A protein surface crowded with lysine and arginine poses an awkward chemical problem: its charges need partners, yet they sit on long, flexible side chains that water already solvates well. The site considered here, on the Veg protein of Bacillota, combined a basic loop with a second, polar loop and strands of mixed character.

Target sequence: MITLLEKNGLLKIRKDVEDCIGKKVILKANKGRKKTTVREGIIESAYPSIFVVKICNQYDNTRRVSYTYSDILTATVEITVCDGEERRIMIS

Starting antibody Fv: VH: QVQLQESGPGLVKPSQTLSLTCSFSGFSLNSLVQAFGWIRQPSGKGLEWLAHILLNDDKEYNPSLKSRLTISKDTSKNQVSLKITSVTAADTAVYFCAHGYSIEFGFDYWGQGTLVTVSS VL: DIQMTQSTSSLSASVGDRVTITCRASQSIGDELNWYQQKPGKAVKLLIYYASDLVSGVPSRFSGSGSGTDYTLTISSLQQEDFATYFCQQTDDNPLTFGQGTKLEIK

The predicted pose of the binder on its target:
Amino acid sequence: MITLLEKNGLLKIRKDVEDCIGKKVILKANKGRKKTTVREGIIESAYPSIFVVKICNQYDNTRRVSYTYSDILTATVEITVCDGEERRIMIS
Amino acid sequence: QVQLQESGPGLVKPSQTLSLTCSFSGFSLNSLVQAFGWIRQPSGKGLEWLAHILLNDDKEYNPSLKSRLTISKDTSKNQVSLKITSVTAADTAVYFCAHGYSIEFGFDYWGQGTLVTVSS
Amino acid sequence: DIQMTQSTSSLSASVGDRVTITCRASQSIGDELNWYQQKPGKAVKLLIYYASDLVSGVPSRFSGSGSGTDYTLTISSLQQEDFATYFCQQTDDNPLTFGQGTKLEIK
């Protein structure tokens, strides 16, 4: 059961993610581990409860990783959009 | 072509601070999640990860050694440094500097290593 | 800490043999498993990342497989230059940890 404030926060995050499809992002995750996982990728697509980030390495191999909007709302995953000139805009 | 070169004191006395420097060149540093790390290998033993630093200045340390380790970088000099305080004989090892495009993709380039011996 | 176990410390084989080296993690590591080759007097080389992805320039006789806790490195037709020690490594959680190594000796 989620509250009205949580629903509004999730909808805002989903809208912000949808507006950033095709943009480069840096994702930092620390889901109770001793390690912060830091990834760089491009927001590829957004769905009602998840979004997909495409991660490329130096060999042009790609992996797709999904995240939930709840991960962003709870700050379990921090996402920063790289908007030209290396400026960073955090989705929250 | 990429290069990594470790530099260290060779011999350090117990209780002193071990300082290591890695000079790097030839990398395309176009991603802030690229990392430089330190791994050590005691004679006849396995590899032990010590620390790494990302280009965005994020740092991670081996928890068992964290109180004694400091990693830093100076990108203007193309250098990564590691300090280990209060050394003992257990810190005798070959120390490697390594690069990773992202940590989850492994360390794709390693230096040749530098031997550090802790002895009175 | 995630323990990486290579149950075989030394392995002997002949040129042309198919060789497998195993690595077991103490918990699931989400395919964040890398393989390295170490030769005396040489820099360590990354062979395989993400369990099965071959590093550019590494010979195609090398392959990686596995998932969850159980991973393998395979050399499909062993060559003289493959004499080395092989380490697995996980990157799923800190500390980043390596297997103890498997020394491959060529008869």

Numbering is sequential along each chain; H: and L: mark the binder's heavy and light chains, and target residues have no prefix. All structures and outcomes were computed predictions, not laboratory measurements. Each mutant was made from the best design so far, and only improvements were carried forward.

The binding prediction for H:Asp108Glu + L:Ser56Asp + L:Asp92Glu + L:Asp93Tyr was a loss. Originally, L:Asp92 paired with Arg33 and L:Asp93 hydrogen-bonded to the backbone of Lys34 and Lys35, while H:Asp108 and L:Ser56 met Gln58 and Tyr59. The mutant could not be placed reliably, and no single mutation could be blamed.

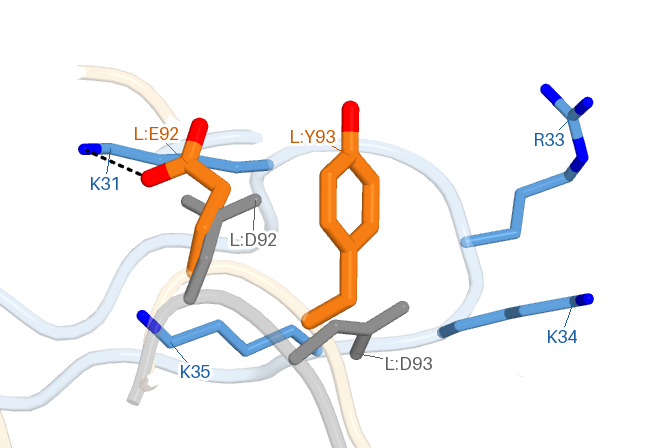
L:Asp93Tyr and L:Asp92Glu (old side chains gray, new orange) are shown with target Lys31, Arg33, Lys34 and Lys35 (blue). The close-ups each come from a single predicted structure, whose polar contacts are dashed; only those that persist from model to model count as bonds in the text.

In predicted binding, H:Ile103Thr made the antibody superior to the starting design, and it was kept. Both side chains at this CDR-H3 position only grazed Lys35. Nearby, however, H:Tyr101 gained a hydrogen bond to Glu40 and H:Ser102 one to the Val38 backbone, although light-chain contacts with Asn57 and Tyr59 lapsed. The smaller, polar residue may have helped its loop settle against the strand.

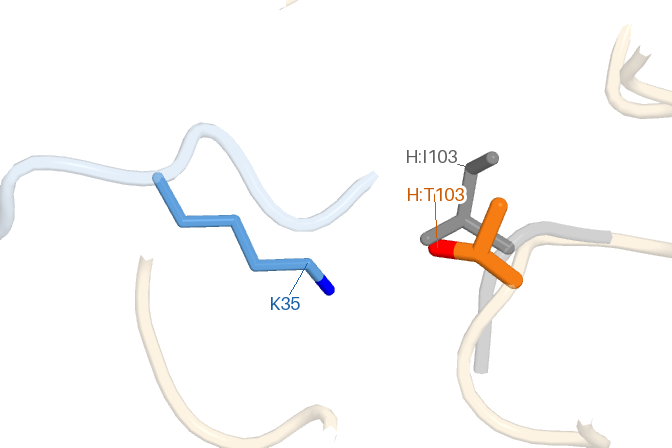
H:Ile103Thr is shown with Lys35.

With H:Glu60Asp applied, modelled binding was maintained. This CDR-H2 glutamate brushed Lys34, Lys35 and Thr36, whereas the shorter aspartate brushed only Thr36. In this design there was apparently little to lose.

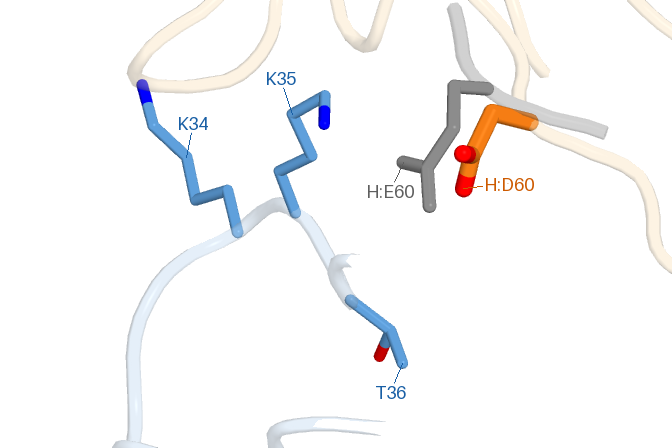
H:Glu60Asp is shown with Lys34, Lys35 and Thr36.

For H:Ser102Asn, predicted affinity was similar to that of the best design so far. Both residues hydrogen-bonded to the Val38 backbone, suggesting that an amide could stand in for the hydroxyl.

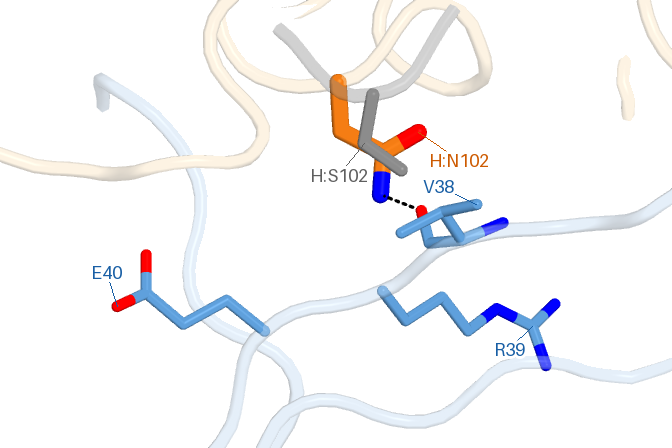
H:Ser102Asn is shown with Val38, Arg39 and Glu40.

The calculation placed L:Asn94Gln below the best design so far. In CDR-L3, asparagine had rested against Lys34 and Lys35; glutamine, one methylene longer, engaged Thr36 instead. Its new backbone hydrogen bond seemingly did not repay the loss of that packing, the L:Asp92 salt bridge to Arg33 and the H:Tyr101 bond to Glu40.

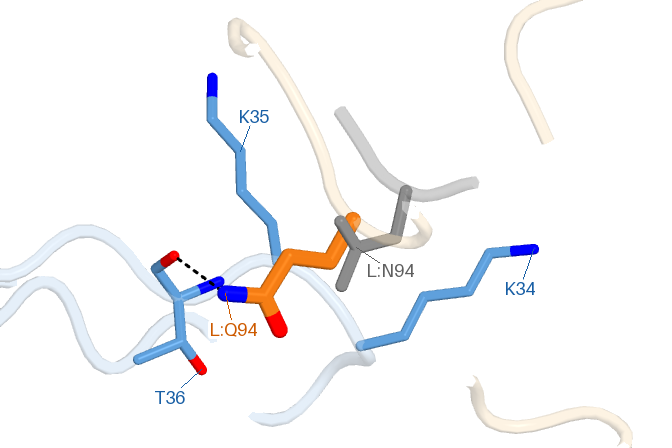
L:Asn94Gln is shown with Lys34, Lys35 and Thr36.

Once H:Glu104Asp was in the sequence, expected affinity was essentially unchanged. The shorter CDR-H3 acid kept its salt bridge to Arg39 and added one to Lys35, but no longer lay against the arginine. These effects may have cancelled.

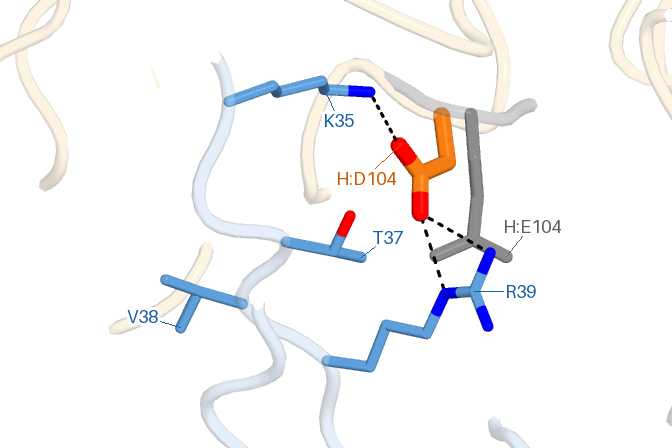
H:Glu104Asp is shown with Lys35, Thr37, Val38 and Arg39.

The binding prediction for H:Asn56Asp + H:Glu60Lys + H:Tyr101Phe + L:Tyr49Phe was a large loss. H:Tyr101 and L:Tyr49 had hydrogen-bonded to Glu40 and Asn61, respectively. Removing their hydroxyls could have hurt, as could placing lysine beside the basic loop, but no dependable structure emerged to distinguish these causes.

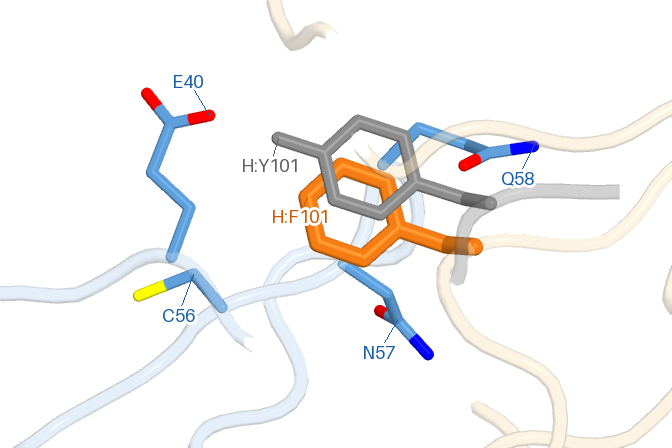
H:Tyr101Phe is shown with Glu40, Cys56, Asn57 and Gln58.

In modelled binding, H:Asp58Tyr + H:Thr103Asn + H:Asp108Phe + L:Tyr50Asp was inferior to the best design so far. Every new residue found a partner: H:Tyr58 met Val38, H:Asn103 bonded to the Thr36 and Val38 backbone, H:Phe108 met Tyr59, and L:Asp50 paired with Arg63. However, the salt bridges from H:Asp58 to Lys28 and L:Asp92 to Arg33 disappeared, perhaps outweighing those additions.

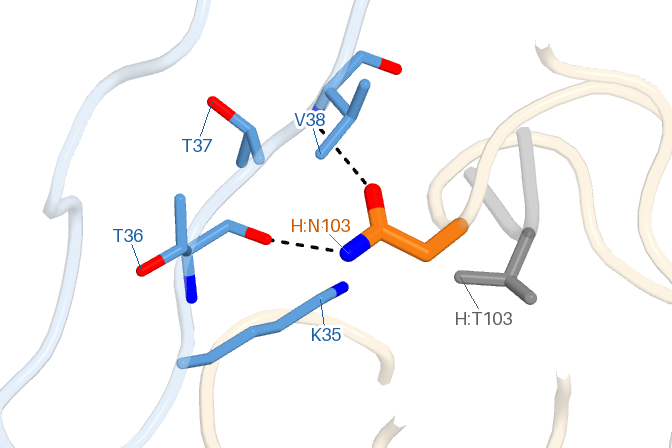
H:Thr103Asn is shown with Lys35, Thr36, Thr37 and Val38.

With H:Asn30Ser + H:Ser102Leu + L:Asp93Ser + L:Asn94Ser applied, predicted binding was greatly reduced, and the binder's placement became uncertain. H:Asn30 had lacked a steady partner. Leucine's side chain could not reproduce the H:Ser102 hydrogen bond to Val38, and the CDR-L3 serines may have been too short to hold Lys34 and Lys35.

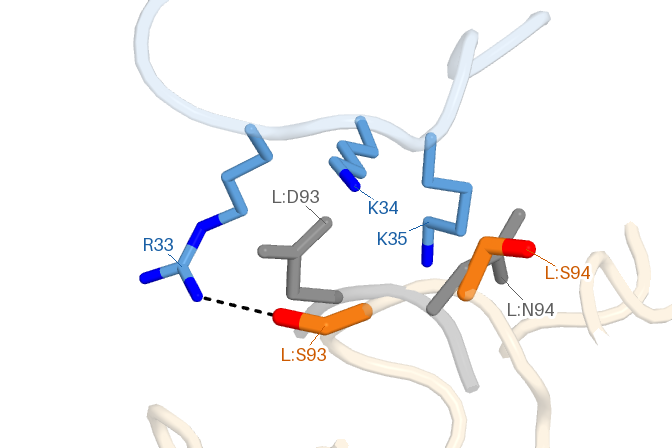
L:Asp93Ser and L:Asn94Ser are shown with Arg33, Lys34 and Lys35.

For H:Ser31Asp + H:Leu32Phe + H:Glu60Asp + L:Tyr49Phe, computed affinity was much lower. In CDR-H1, H:Ser31 had bonded to Glu40, which aspartate might repel, and H:Leu32 had leaned on Ile26. Framework residue L:Tyr49, the partner of Asn61, also lost its hydroxyl. Without a credible model of the complex, the cause remained open.

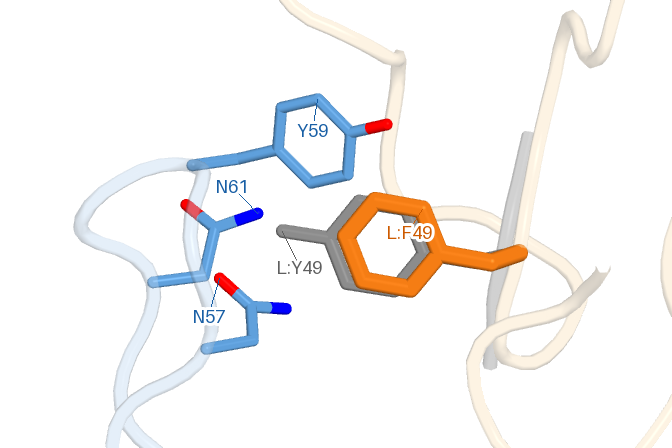
L:Tyr49Phe is shown with Asn57, Tyr59 and Asn61.

The calculation ranked H:Phe105Gln below the best design so far. The CDR-H3 ring had nestled against Ile55 and Asn57, which glutamine merely skimmed, and neighbouring hydrogen bonds to Glu40 and Val38 vanished. A flexible amide was probably a poor substitute for a broad, rigid surface.

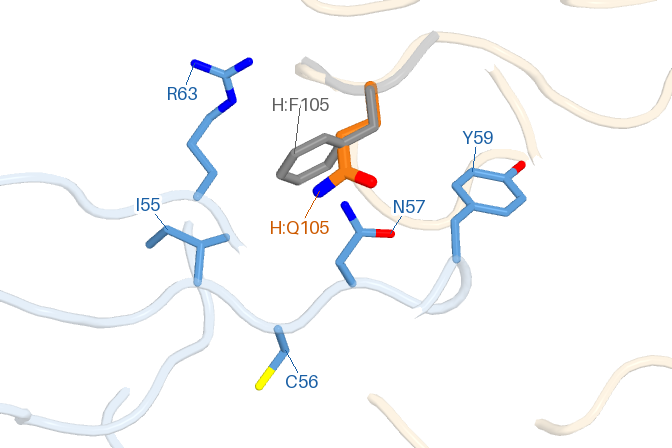
H:Phe105Gln is shown with Ile55, Cys56, Asn57, Tyr59 and Arg63.

Once H:Leu54Ile + H:Tyr101Trp + H:Phe105Trp + L:Ile29Val was in the sequence, predicted affinity was higher, and all four mutations were kept. H:Trp105 retained Ile55 and Asn57 and spread onto Cys56, Asn61, Thr62 and Arg63, though its backbone bond to Tyr59 was lost. H:Trp101 stayed against Asn57 and Gln58, trading the Glu40 hydrogen bond for one to the Cys56 backbone. H:Ile54 covered Val38 as leucine had, and L:Val29 remained off the interface.

Elsewhere, H:Glu60 now packed against Lys35 and H:Thr103 hydrogen-bonded to it. The larger indole rings offered a plausible explanation, but none of these mutations was tested alone.

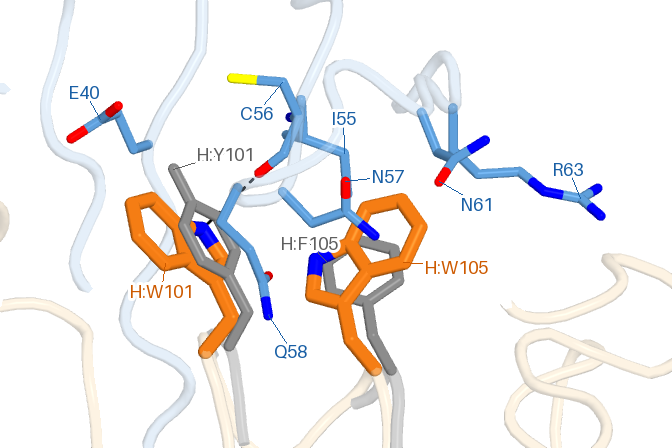
H:Phe105Trp and H:Tyr101Trp are shown with Glu40, Ile55 through Gln58, Asn61 and Arg63.

The binding prediction for L:Leu96Asn was a large loss. This CDR-L3 leucine had pressed against Lys35, whereas asparagine made no lasting contact, and H:Trp101 lost its bond to Cys56. The hydrocarbon stem of the lysine probably favored a nonpolar neighbour.

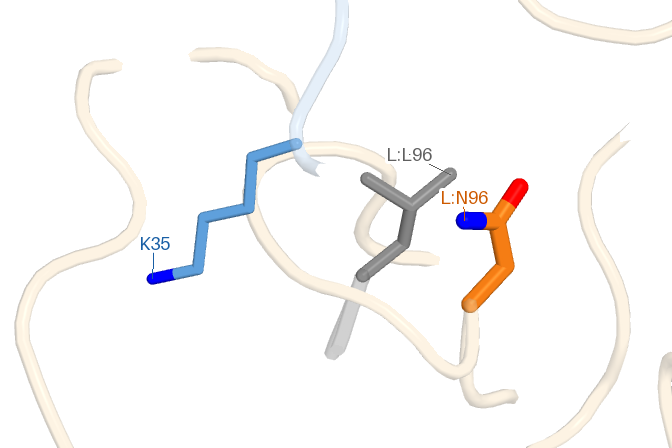
L:Leu96Asn is shown with Lys35.

In predicted binding, H:Ile54Leu + H:Asn56Thr + H:Glu60Asp + H:Thr103Ile was far inferior to the best design so far. H:Leu54 still met Val38, and H:Thr56 stayed peripheral. Aspartate, however, lost the hold that H:Glu60 now had on Lys35 and the Thr36 backbone, and H:Ile103 gave up the hydrogen bond to Lys35. Shortening the glutamate, harmless earlier, may have become costly once it was engaged.

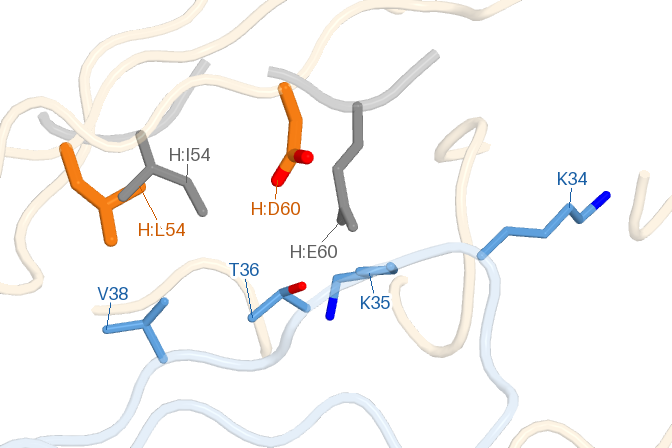
H:Glu60Asp and H:Ile54Leu are shown with Lys34, Lys35, Thr36 and Val38.

With H:Tyr109Thr + L:Asp53Ile + L:Asn94Lys + L:Leu96Phe applied, modelled binding was sharply reduced. The H:Tyr109 hydrogen bond to Tyr59 and the L:Asp53 salt bridge to Arg63 disappeared, and the binder shifted. L:Phe96 still met Lys35, but L:Lys94 left Lys34 and Lys35 for Arg33. Added positive charge beside this loop may have contributed.

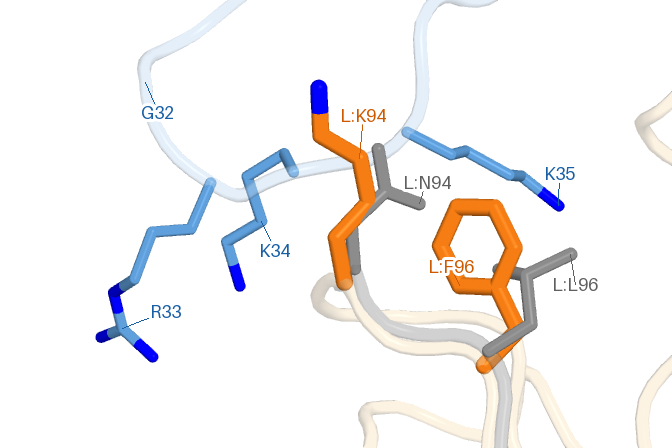
L:Asn94Lys and L:Leu96Phe are shown with Gly32 through Lys35, the old binder superimposed on the new pose.

For H:Leu32Glu + H:Gln34Met + H:Asn56Thr + H:Glu60Asp, expected affinity was lower. H:Glu32 reached Ile26, Glu40 and Arg88, where leucine by then had no steady partner, while H:Met34 and H:Thr56 stayed clear of the target. The new contacts were perhaps outweighed as H:Asp60 released Lys35 and Thr36, and H:Trp105 left Asn61 and Thr62.

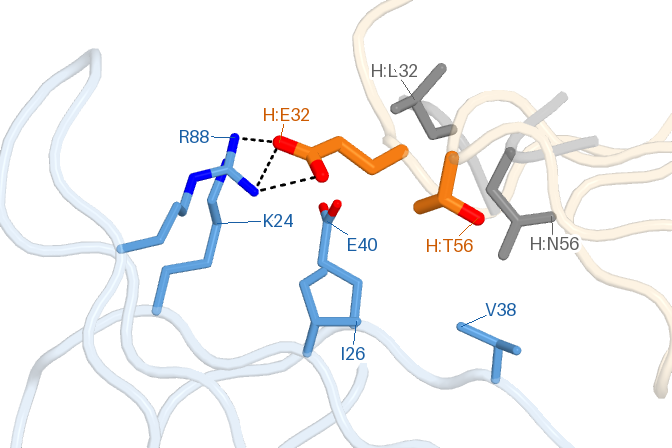
H:Leu32Glu and H:Asn56Thr are shown with Lys24, Ile26, Val38, Glu40 and Arg88.

The calculation placed H:Glu60Thr far below the best design so far. Short, uncharged threonine reached neither Lys35 nor the Thr36 backbone, and L:Glu32 exchanged its Arg39 salt bridge for one with Lys35. This single mutation isolated the importance of H:Glu60, though it did not separate length from charge.

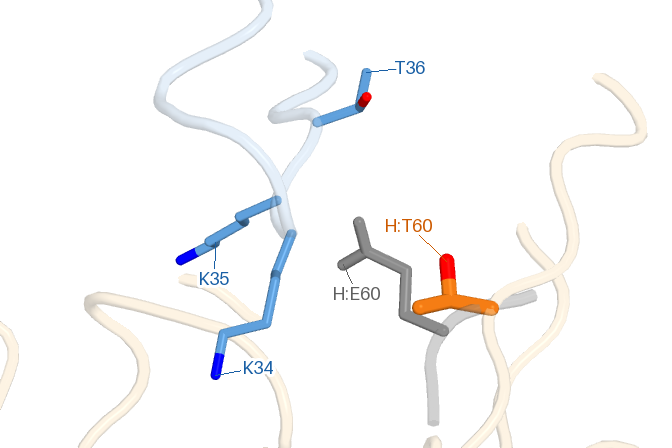
H:Glu60Thr is shown with Lys34, Lys35 and Thr36.

The best design overall carried H:Leu54Ile + H:Tyr101Trp + H:Ile103Thr + H:Phe105Trp + L:Ile29Val. It was predicted to bind far better than the starting antibody, with moderate confidence in the modelled interface.

Final sequence: VH: QVQLQESGPGLVKPSQTLSLTCSFSGFSLNSLVQAFGWIRQPSGKGLEWLAHIILNDDKEYNPSLKSRLTISKDTSKNQVSLKITSVTAADTAVYFCAHGWSTEWGFDYWGQGTLVTVSS VL: DIQMTQSTSSLSASVGDRVTITCRASQSVGDELNWYQQKPGKAVKLLIYYASDLVSGVPSRFSGSGSGTDYTLTISSLQQEDFATYFCQQTDDNPLTFGQGTKLEIK

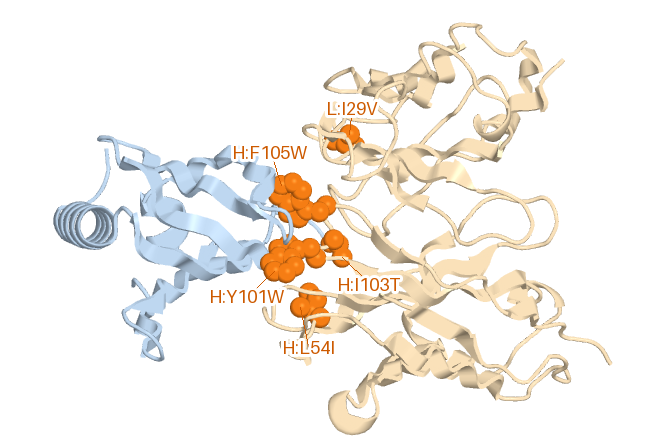
The final complex is shown with the target pale blue, the binder pale orange and the mutated side chains as orange spheres.

The predictions favored a CDR-H3 with large aromatics at H:101 and H:105, covering the region from Ile55 to Arg63. Between them, they favored serine or asparagine at H:102 for the Val38 backbone, threonine over isoleucine at H:103, and either acid at H:104 for Arg39. At the basic loop, they favored glutamate at H:60, asparagine at L:94 and nonpolar leucine at L:96, all packed around Lys35. Acids at H:58, L:53, L:92 and L:93 paired with surrounding positive charges, although these were varied only in groups.

The clearest things to avoid were polar amides at H:105 or L:96, a longer side chain at L:94, and a shorter one at H:60 once it had engaged the loop. Lysine near that loop and removal of the L:Tyr49 hydroxyl also accompanied predicted losses, but only alongside other mutations.